Nanobody variants against a Marinomonas PepSY domain-containing protein

The starting design was a 123-residue nanobody modelled against the strands and adjoining loops of a PepSY domain-containing protein from Marinomonas. All structures and binding effects described here came from computation, not measurement.

Target sequence: MYLAKTLCTLILILSAAQAYAECPDWDARAAADKAAEKYVSGKIFKRGMVLKKHLPSKRKEVASYIYVKADDLYYTVYALINSKCNAQIIKRTNGKH

Starting design: QLQLQESGPGLVKPSETLSLTCTVSGGSIRSEYSAWGWIRQPPGKGLEWIGDIFYLGITDYNPSLENRVTISVDTSKNQFSLKLSSVTAADTAVYYCARVHYRIGKEEKIDVRGQGTLVTVSS

The predicted pose of the binder on its target:
């Protein structure tokens, strides 16, 4: 019983150590939203969503949801987030009312 | 048609730096939807991803190689390069450059690859 609980704790610690080799979802969403706000000069109106993890690179594809006051339009901005939590914008939708 | 061609020495001494260049022709390296990557296949083993770079300089590397690898891009020459430092016999492989294409919601895809170049690490 105690050995099984210890192994589960060690597995969770090892899983957190593997997170050093990929950007955790929290940080990937934050990095994508920040990059998207800068890219279109707008503000998020809801938190970004991790859509998929690409292999073998472990890049995360994130959709960010941005309102641009200057345009009065809503955009979806897609980014790839690398293992260092750096964002590369890959697409922006047309703006919508 | 976009084509990729590897160039560089086929023989490298242990502890030295392996250096390869990939020349992109028939298209531009400046692409927001593509990463420019290096993969290798050691004799008798499967393909191993080394890393890639977007043309603005954002990189990602295989964690097992990260401390020894540098990938860079020269957009003016339409080229990207690989440097792998402190090589050993374990780095003997066929090295390929590749374009990795991203489509929203789809698996990333190697849609163009060079013919490959054998690099042998030998004392």
């Amino acid at each position: 019983m105690y050995l099984a609980k210890t192994l589960c704790t060690l597995i969770l610690i090892l899983s957190a150590a593997q997170a050093y080799a990929e950007c955790p979802d929290w940080d990937a969403r934050a990095a994508a939203d920040k990059a998207a706000e800068k890219y279109v000069s707008g503000k998020i109106f809801k938190r970004g969503m991790v859509l998929k993890k690409h292999l073998p690179s472990k890049r995360k594809e994130v959709a960010s949801y941005i309102y641009v006051k200057a345009d009065d339009l809503y955009y979806t901005v897609y980014a790839l987030i690398n293992s260092k939590c750096n964002a590369q914008i890959i697409k922006r939708t047309n703006g919508k009312h | 048609q976009l084509q990729l061609q590897e160039s560089g020495p086929g023989l490298v001494k242990p502890s030295e730096t392996l250096s390869l260049t990939c020349t992109v022709s028939g298209g531009s390296i400046r692409s927001e939807y593509s990463a420019w990557g290096w993969i290798r296949q050691p004799p008798g083993k499967g393909l191993e991803w080394i890393g890639d770079i977007f043309y603005l300089g954002i990189t990602d590397y295989n964690p097992s190689l990260e401390n020894r690898v540098t990938i860079s891009v020269d957009t003016s020459k339409n080229q990207f390069s690989l440097k792998l430092s402190s090589v050993t016999a374990a780095d003997t492989a066929v090295y390929y450059c590749a374009r990795v294409h991203y489509r929203i919601g789809k698996e990333e895809k190697i849609d163009v690859r060079g013919q490959g170049t054998l690099v042998t690490v030998s004392s």

Residues are numbered sequentially along each chain, not by an antibody scheme. In CDR2, Asp52 formed a salt bridge with target Arg59, Phe54 and Ile58 lay against the strands, and Thr59 and Asp60 made hydrogen bonds. CDR3 reached target Lys52, His54, Glu61 and a patch containing Tyr78, Leu80 and Ile90. Tyr33 of CDR1 rested on target Ile90 and Lys91. From the framework, Trp49 met target Pro56 and Ser57, and Glu66 paired with target Lys84.

Each design was made from, and compared with, the incumbent, meaning the best design so far. All replacements were in the binder.

1. With Tyr102Thr, predicted affinity was about flat, and the incumbent stayed. The tyrosine had packed against target His54 and Leu80 and hydrogen-bonded to Arg59. The threonine variant could not be placed reliably, so contacts did not explain why losing the ring was tolerated.

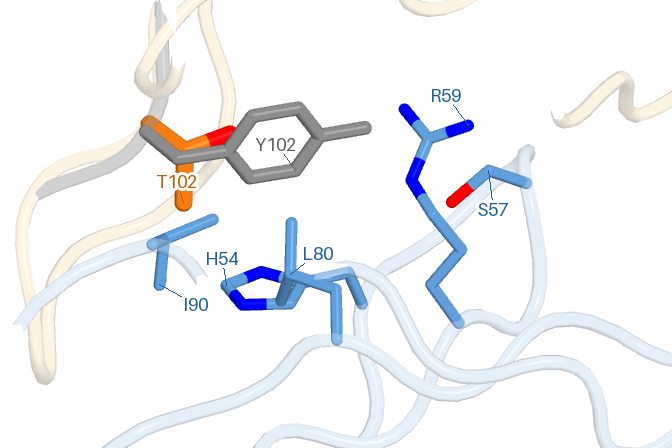
Tyr102Thr, with the old side chain in gray, the new one in orange, and target residues including His54, Arg59 and Leu80 in blue. Dashes in these pictures mark polar contacts in a single prediction; the text goes by what most predictions agree on, which may be fewer bonds.

2. Following Phe54Met and Gly105His, the modelled complex was less stable, and both were dropped. Phe54 had lain against target Arg59, Leu80 and Gln88, while Gly105 made a backbone hydrogen bond to target Glu61. The new arrangement was uncertain, and neither replacement could be blamed alone.

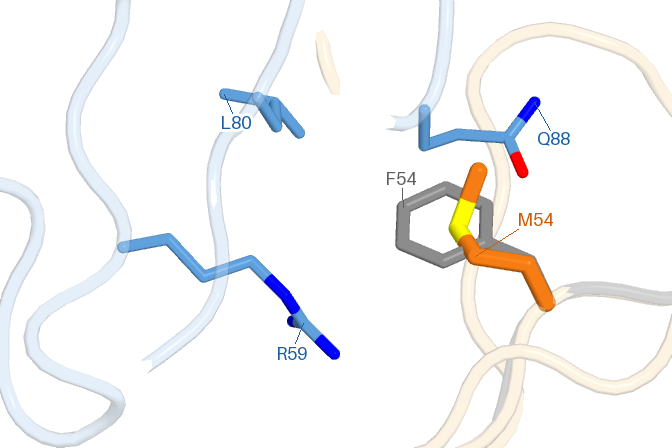
Phe54Met near target Arg59, Leu80 and Gln88, with the variant laid onto the earlier pose.

3. The binder was changed by Phe54Glu. Predicted binding suffered, and the incumbent remained. No dependable pose emerged, but a carboxylate was probably a poor substitute for a ring beside target Leu80, even with the positive Arg59 nearby.

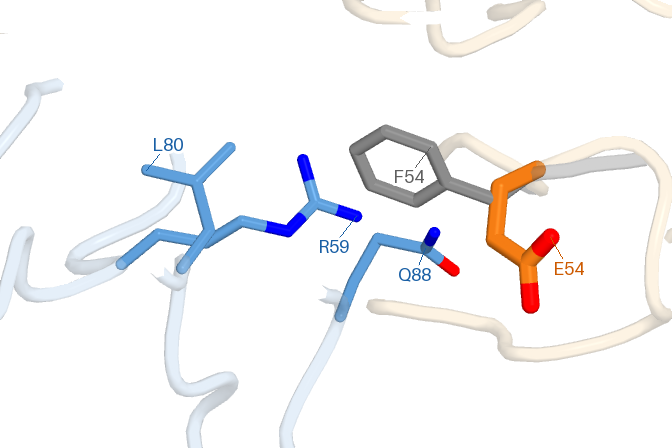
Phe54Glu superimposed on the earlier pose, beside target Arg59, Leu80 and Gln88.

4. Phe54Tyr sent predicted affinity down and was not kept. Tyrosine preserved the ring and added only a hydroxyl. Its contacts were unresolved, but the site formed by target Arg59, Leu80 and Gln88 may have had little tolerance for extra length or polarity.

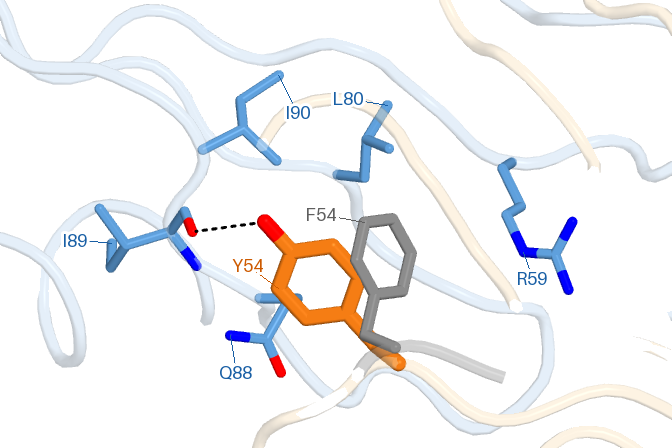
Phe54Tyr among target Arg59, Leu80, Gln88 and Ile90.

5. After Ile104Asn, the complex was predicted to be less stable, so isoleucine stayed. It had packed against target Glu61, Tyr78 and Ile90. The variant's position was unclear, though a small polar amide would plausibly cover this largely hydrophobic patch less well.

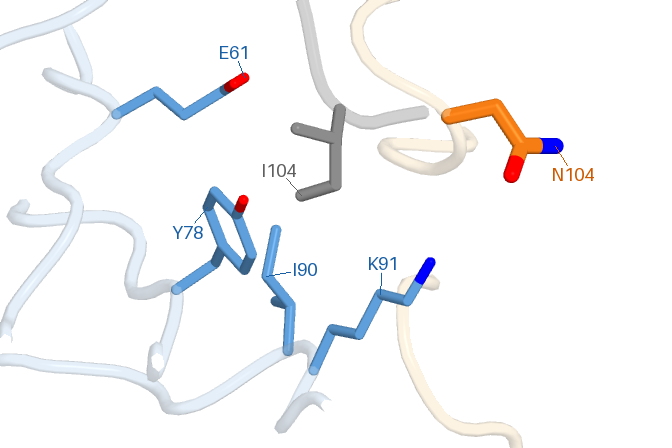
Ile104Asn laid onto the earlier pose, near target Glu61, Tyr78 and Ile90.

6. The binder received Leu56Thr and Gly105Arg. Predicted binding was enhanced, making this the incumbent. Leu56 had lacked a steady partner, whereas Thr56 hydrogen-bonded to target Gln88. Arg105 kept the backbone bond to target Glu61 and added packing against Leu51. Either gain could have helped.

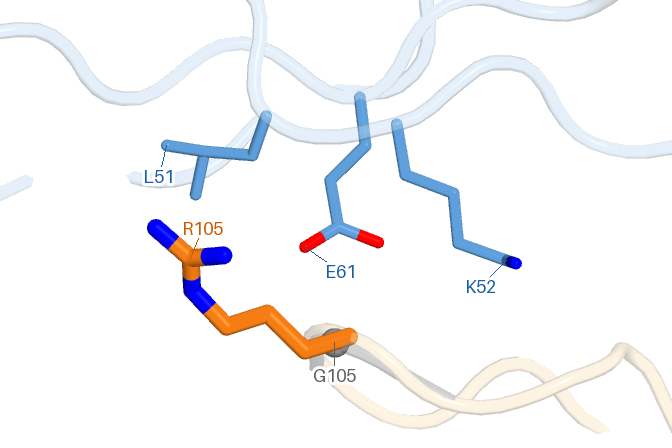
Gly105Arg beside target Leu51, Lys52 and Glu61.

7. With Glu32Asn, predicted affinity went up, and the replacement was carried forward. Glutamate had only grazed target Tyr39, Gln88 and Ile89, and asparagine similarly brushed Gln88, Ile89 and Ile90. Binder Tyr33 lost its packing against target Lys91. These contacts offered no clear reason for the gain.

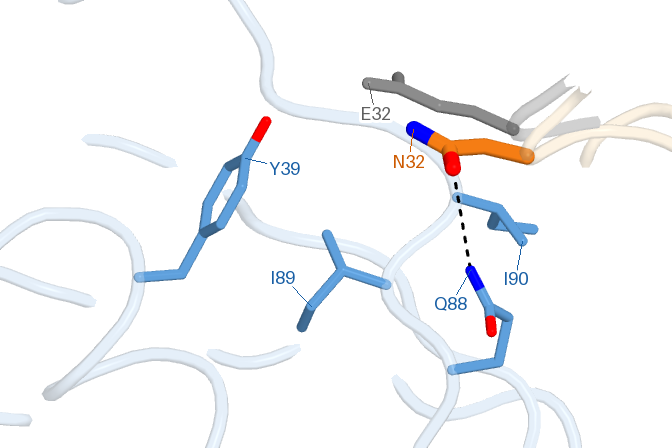
Glu32Asn near target Tyr39, Gln88, Ile89 and Ile90.

8. Following Thr59Ser and Arg105Gly, the modelled complex was more stable, and this design became the incumbent. Both positions kept their backbone hydrogen bonds, to target Asn82 and Glu61 respectively. Packing against target Leu51 disappeared, while binder Asn32 gained a backbone bond to target Gln88. The arginine thus seemed dispensable, although the two effects were not separated.

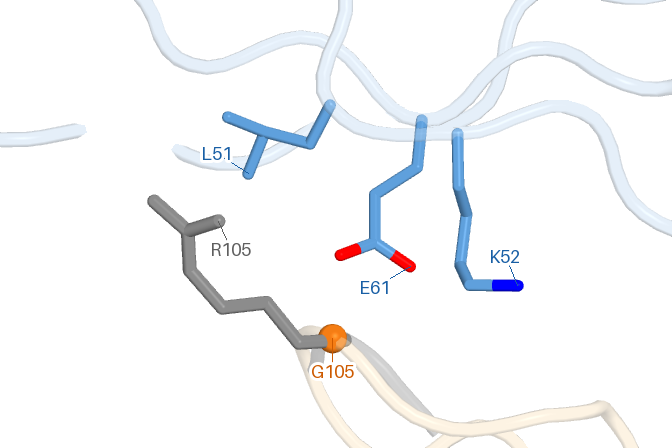
Arg105Gly beside target Leu51, Lys52 and Glu61.

9. The binder was altered by Asn32Asp and Phe54Tyr. Predicted binding was severely impaired, and the pair was discarded. Asn32 had bonded to target Gln88 and rested on Ile90, and no trustworthy pose showed what replaced those contacts. Phe54Tyr had already been unfavorable alone, but the new negative charge may have added to the cost.

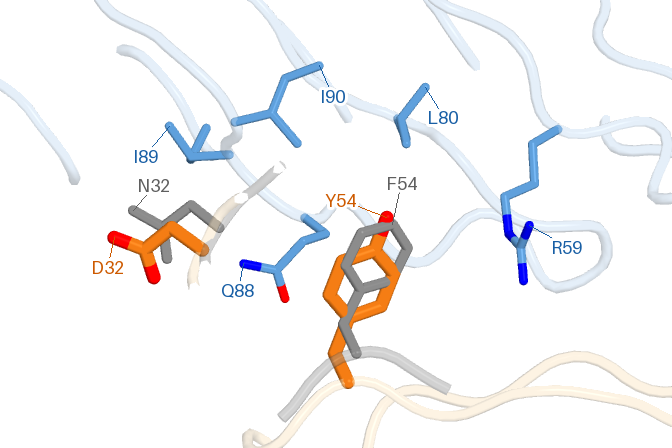
Phe54Tyr and Asn32Asp with target Arg59, Leu80, Gln88 and Ile90.

10. Ile104Glu with Glu107Trp took predicted affinity far down, and neither was kept. Glu104 still touched target Tyr78 and formed a salt bridge with Lys91, but gave up Glu61 and Ile90. Trp107 only skimmed target Lys52 and His54, forfeiting the salt bridge to Lys52. Binder Asn32 also lost its bond to target Gln88. The new charge pair apparently could not offset these losses.

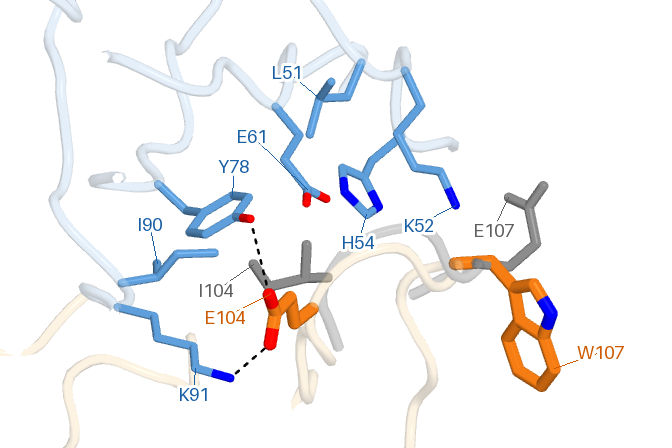
Ile104Glu and Glu107Trp with target Lys52, Glu61, Tyr78, Ile90 and Lys91.

11. Following Tyr102Asn, the computed complex was more stable, giving a new incumbent. Asparagine still packed against target Leu80 but hydrogen-bonded to His54 instead of Arg59. Binder Glu108 gained a salt bridge with target Arg59, while binder Asp60 stopped packing against it. The smaller side chain may have made room for that bridge while supplying a well-placed polar group.

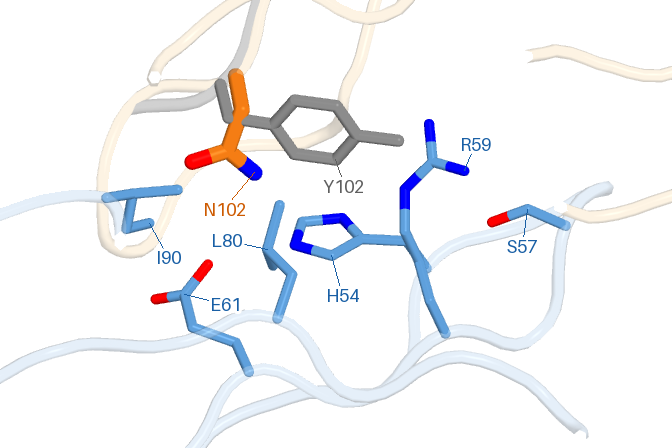
Tyr102Asn among target His54, Arg59, Glu61 and Leu80.

12. The binder was changed by Asn102Phe. A large impairment of predicted binding followed, so asparagine stayed. The ring packed against target Arg59 and Leu80 but could not hydrogen-bond to His54, and binder Phe54 lost contact with target Arg59. Phenylalanine may have restored tyrosine's bulk without any compensating polar bond.

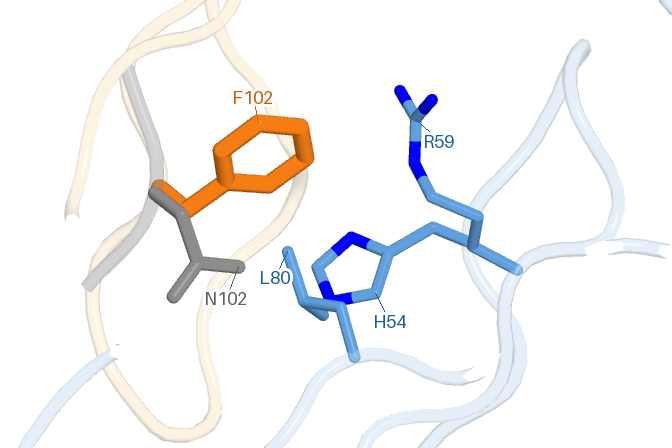
Asn102Phe near target His54, Arg59 and Leu80, with the old binder laid onto the new pose.

13. With Ile58Arg, predicted affinity fell sharply, and the incumbent held. Isoleucine had by now nestled against target Asn82, Asn86, Ala87 and Gln88. Arginine hydrogen-bonded to the backbone of target Ala87 but packed only against Gln88. A compact, branched shape seemed to be worth more here than an added bond.

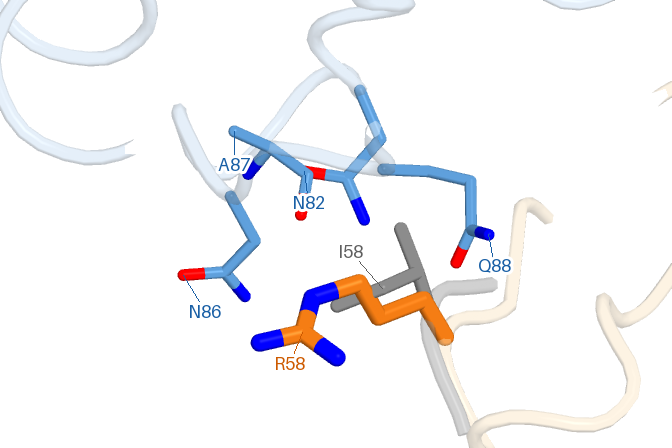
Ile58Arg beside target Asn82, Asn86, Ala87 and Gln88.

14. After Ile104Trp, the modelled complex was much less stable, and the design was set aside. Tryptophan retained target Glu61, Tyr78 and Ile90 and also reached Ala79, Leu80 and Lys91. However, packing was lost between binder Ile58 and target Asn82, and between binder Glu107 and target Lys52. The large ring may have won local contact by disturbing the wider fit.

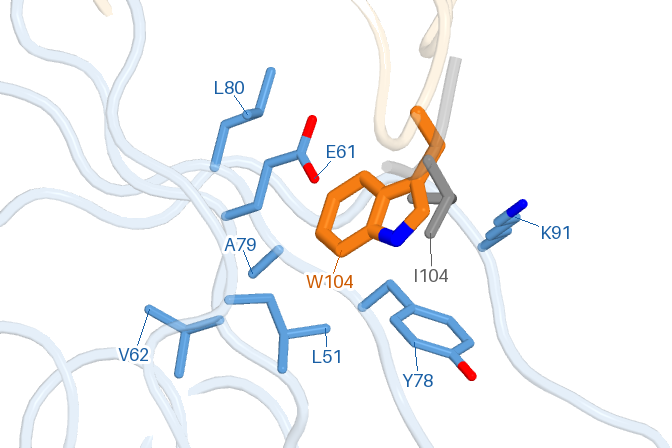
Ile104Trp among target Glu61, Tyr78, Ala79, Leu80 and Lys91.

15. The binder received Lys106Trp. Predicted binding was impaired, and lysine was retained. Both side chains lay at the fringe of target Lys52 and His54, so direct contacts did not explain the result. The cost may have been indirect: despite some gains elsewhere, binder Asn32 and Phe54 lost their packing against target Ile90 and Leu80, respectively.

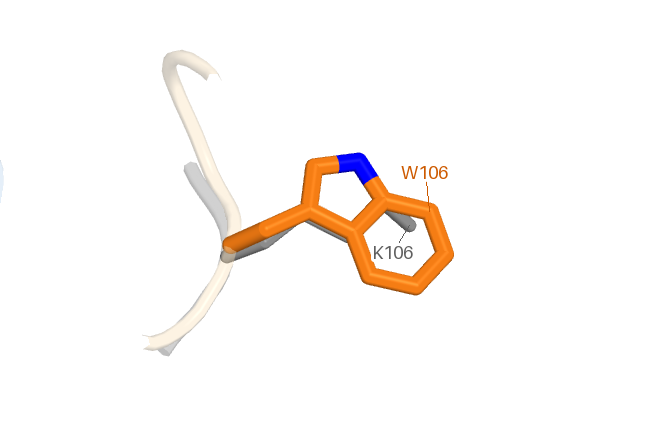
Lys106Trp, with no target residue close enough to be drawn.

16. Phe54Leu with Glu108Ala brought predicted affinity far down, and both were rejected. The pair removed the ring that lay on target Arg59, Leu80 and Gln88, along with the glutamate that touched His54 and paired with Arg59. Stripping partners from that arginine was a plausible cause, though the variant's pose was unreliable and neither replacement was tested alone.

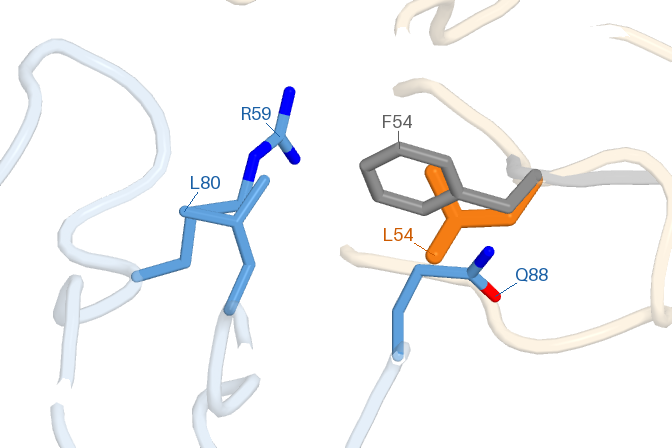
Phe54Leu overlaid on the earlier pose, with target Arg59, Leu80 and Gln88.

17. Following Ile104Lys, the complex was predicted to be much less stable, leaving the incumbent in place. Lysine might in principle have paired with target Glu61, but no convincing pose supported this. A flexible, charged side chain probably suited target Tyr78 and Ile90 poorly.

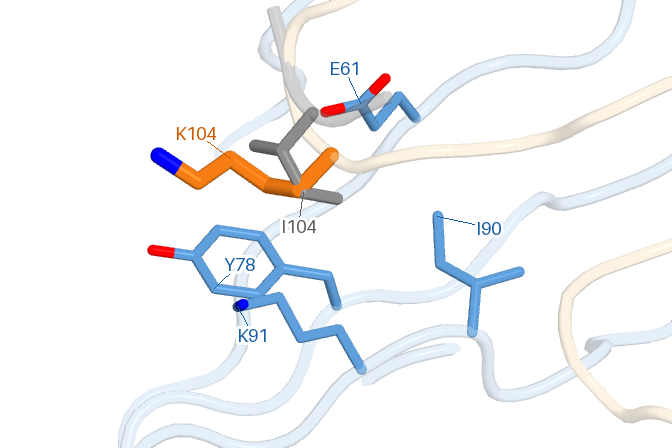
Ile104Lys near target Glu61, Tyr78, Ile90 and Lys91.

18. The binder was altered by Ile58His. Predicted binding weakened greatly, and isoleucine stayed. Histidine packed against target Asn86 alone, leaving Asn82, Ala87 and Gln88, and the salt bridge from binder Glu66 to target Lys84 was lost. Like arginine, it seemed unable to reproduce isoleucine's fit.

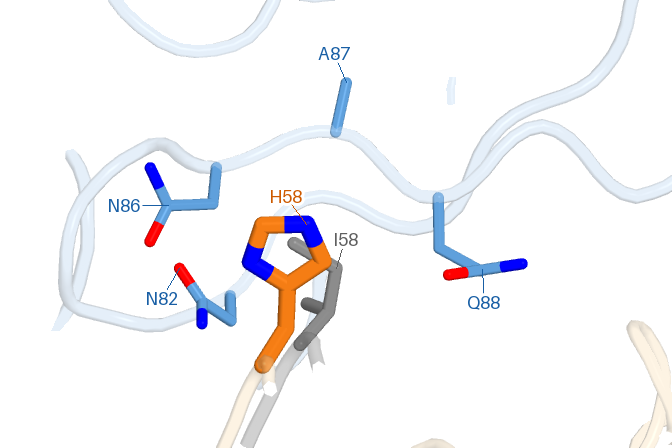
Ile58His beside target Asn82, Asn86, Ala87 and Gln88.

19. With Asn32Gly and Tyr33Arg, predicted affinity was roughly flat, and the incumbent remained. Glycine gave up asparagine's packing against target Ile90, while Arg33 settled onto that residue, which Tyr33 had only brushed. Arg33 also brought its positive charge near target Lys91. The gains and costs may have cancelled.

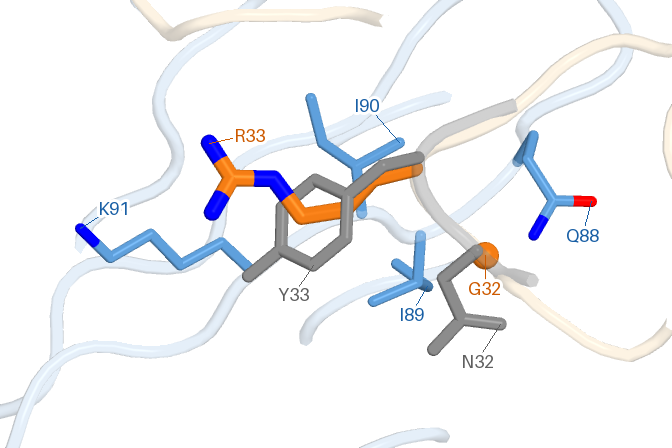
Asn32Gly and Tyr33Arg with target Gln88, Ile89, Ile90 and Lys91.

Design 11 was the best overall, with far better predicted binding than the start and a confidently modelled interface. It carried Glu32Asn, Leu56Thr, Thr59Ser and Tyr102Asn, with position 105 back at glycine.

Final design: QLQLQESGPGLVKPSETLSLTCTVSGGSIRSNYSAWGWIRQPPGKGLEWIGDIFYTGISDYNPSLENRVTISVDTSKNQFSLKLSSVTAADTAVYYCARVHNRIGKEEKIDVRGQGTLVTVSS

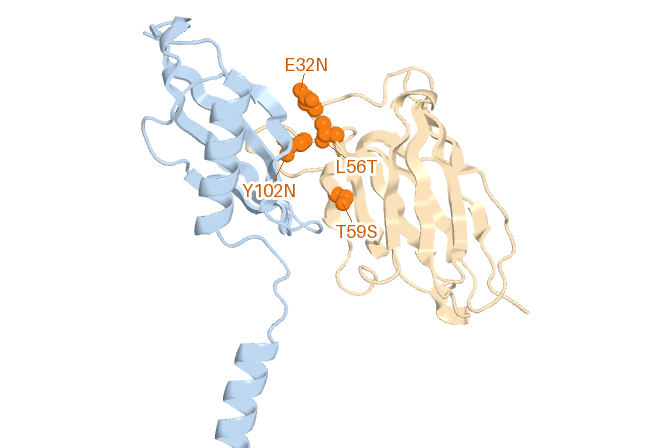
The final complex, with the target in pale blue, the binder in pale orange and side chains that differ from the start as orange spheres.

Against this target, the predictions favored closely fitted hydrophobic side chains: binder Phe54 on target Arg59, Leu80 and Gln88, binder Ile58 on target Asn82 and Asn86 through Gln88, and binder Ile104 on target Glu61, Tyr78 and Ile90. Every design that altered one of these fared worse.

Around them, the predictions favored acidic partners for the target's positive charges. In the best model, binder Asp52, Asp60 and Glu108 paired with target Arg59, binder Glu107 with target Lys52, and binder Glu66 with target Lys84, although none was tested alone. Small, neutral polar residues were also preferred, most clearly binder Asn102, which bonded to target His54, and binder Asn32, beside target Ile90. Support for binder Thr56, Ser59 and Gly105, which bonded to target Gln88, Asn82 and Glu61 respectively, came only from paired replacements.

The predictions argued against charged or more polar residues at binder positions 54, 58 and 104, phenylalanine at 102, and tryptophan at 104 or 106. They favored preserving the fit of the whole interface over gaining contact at a single position.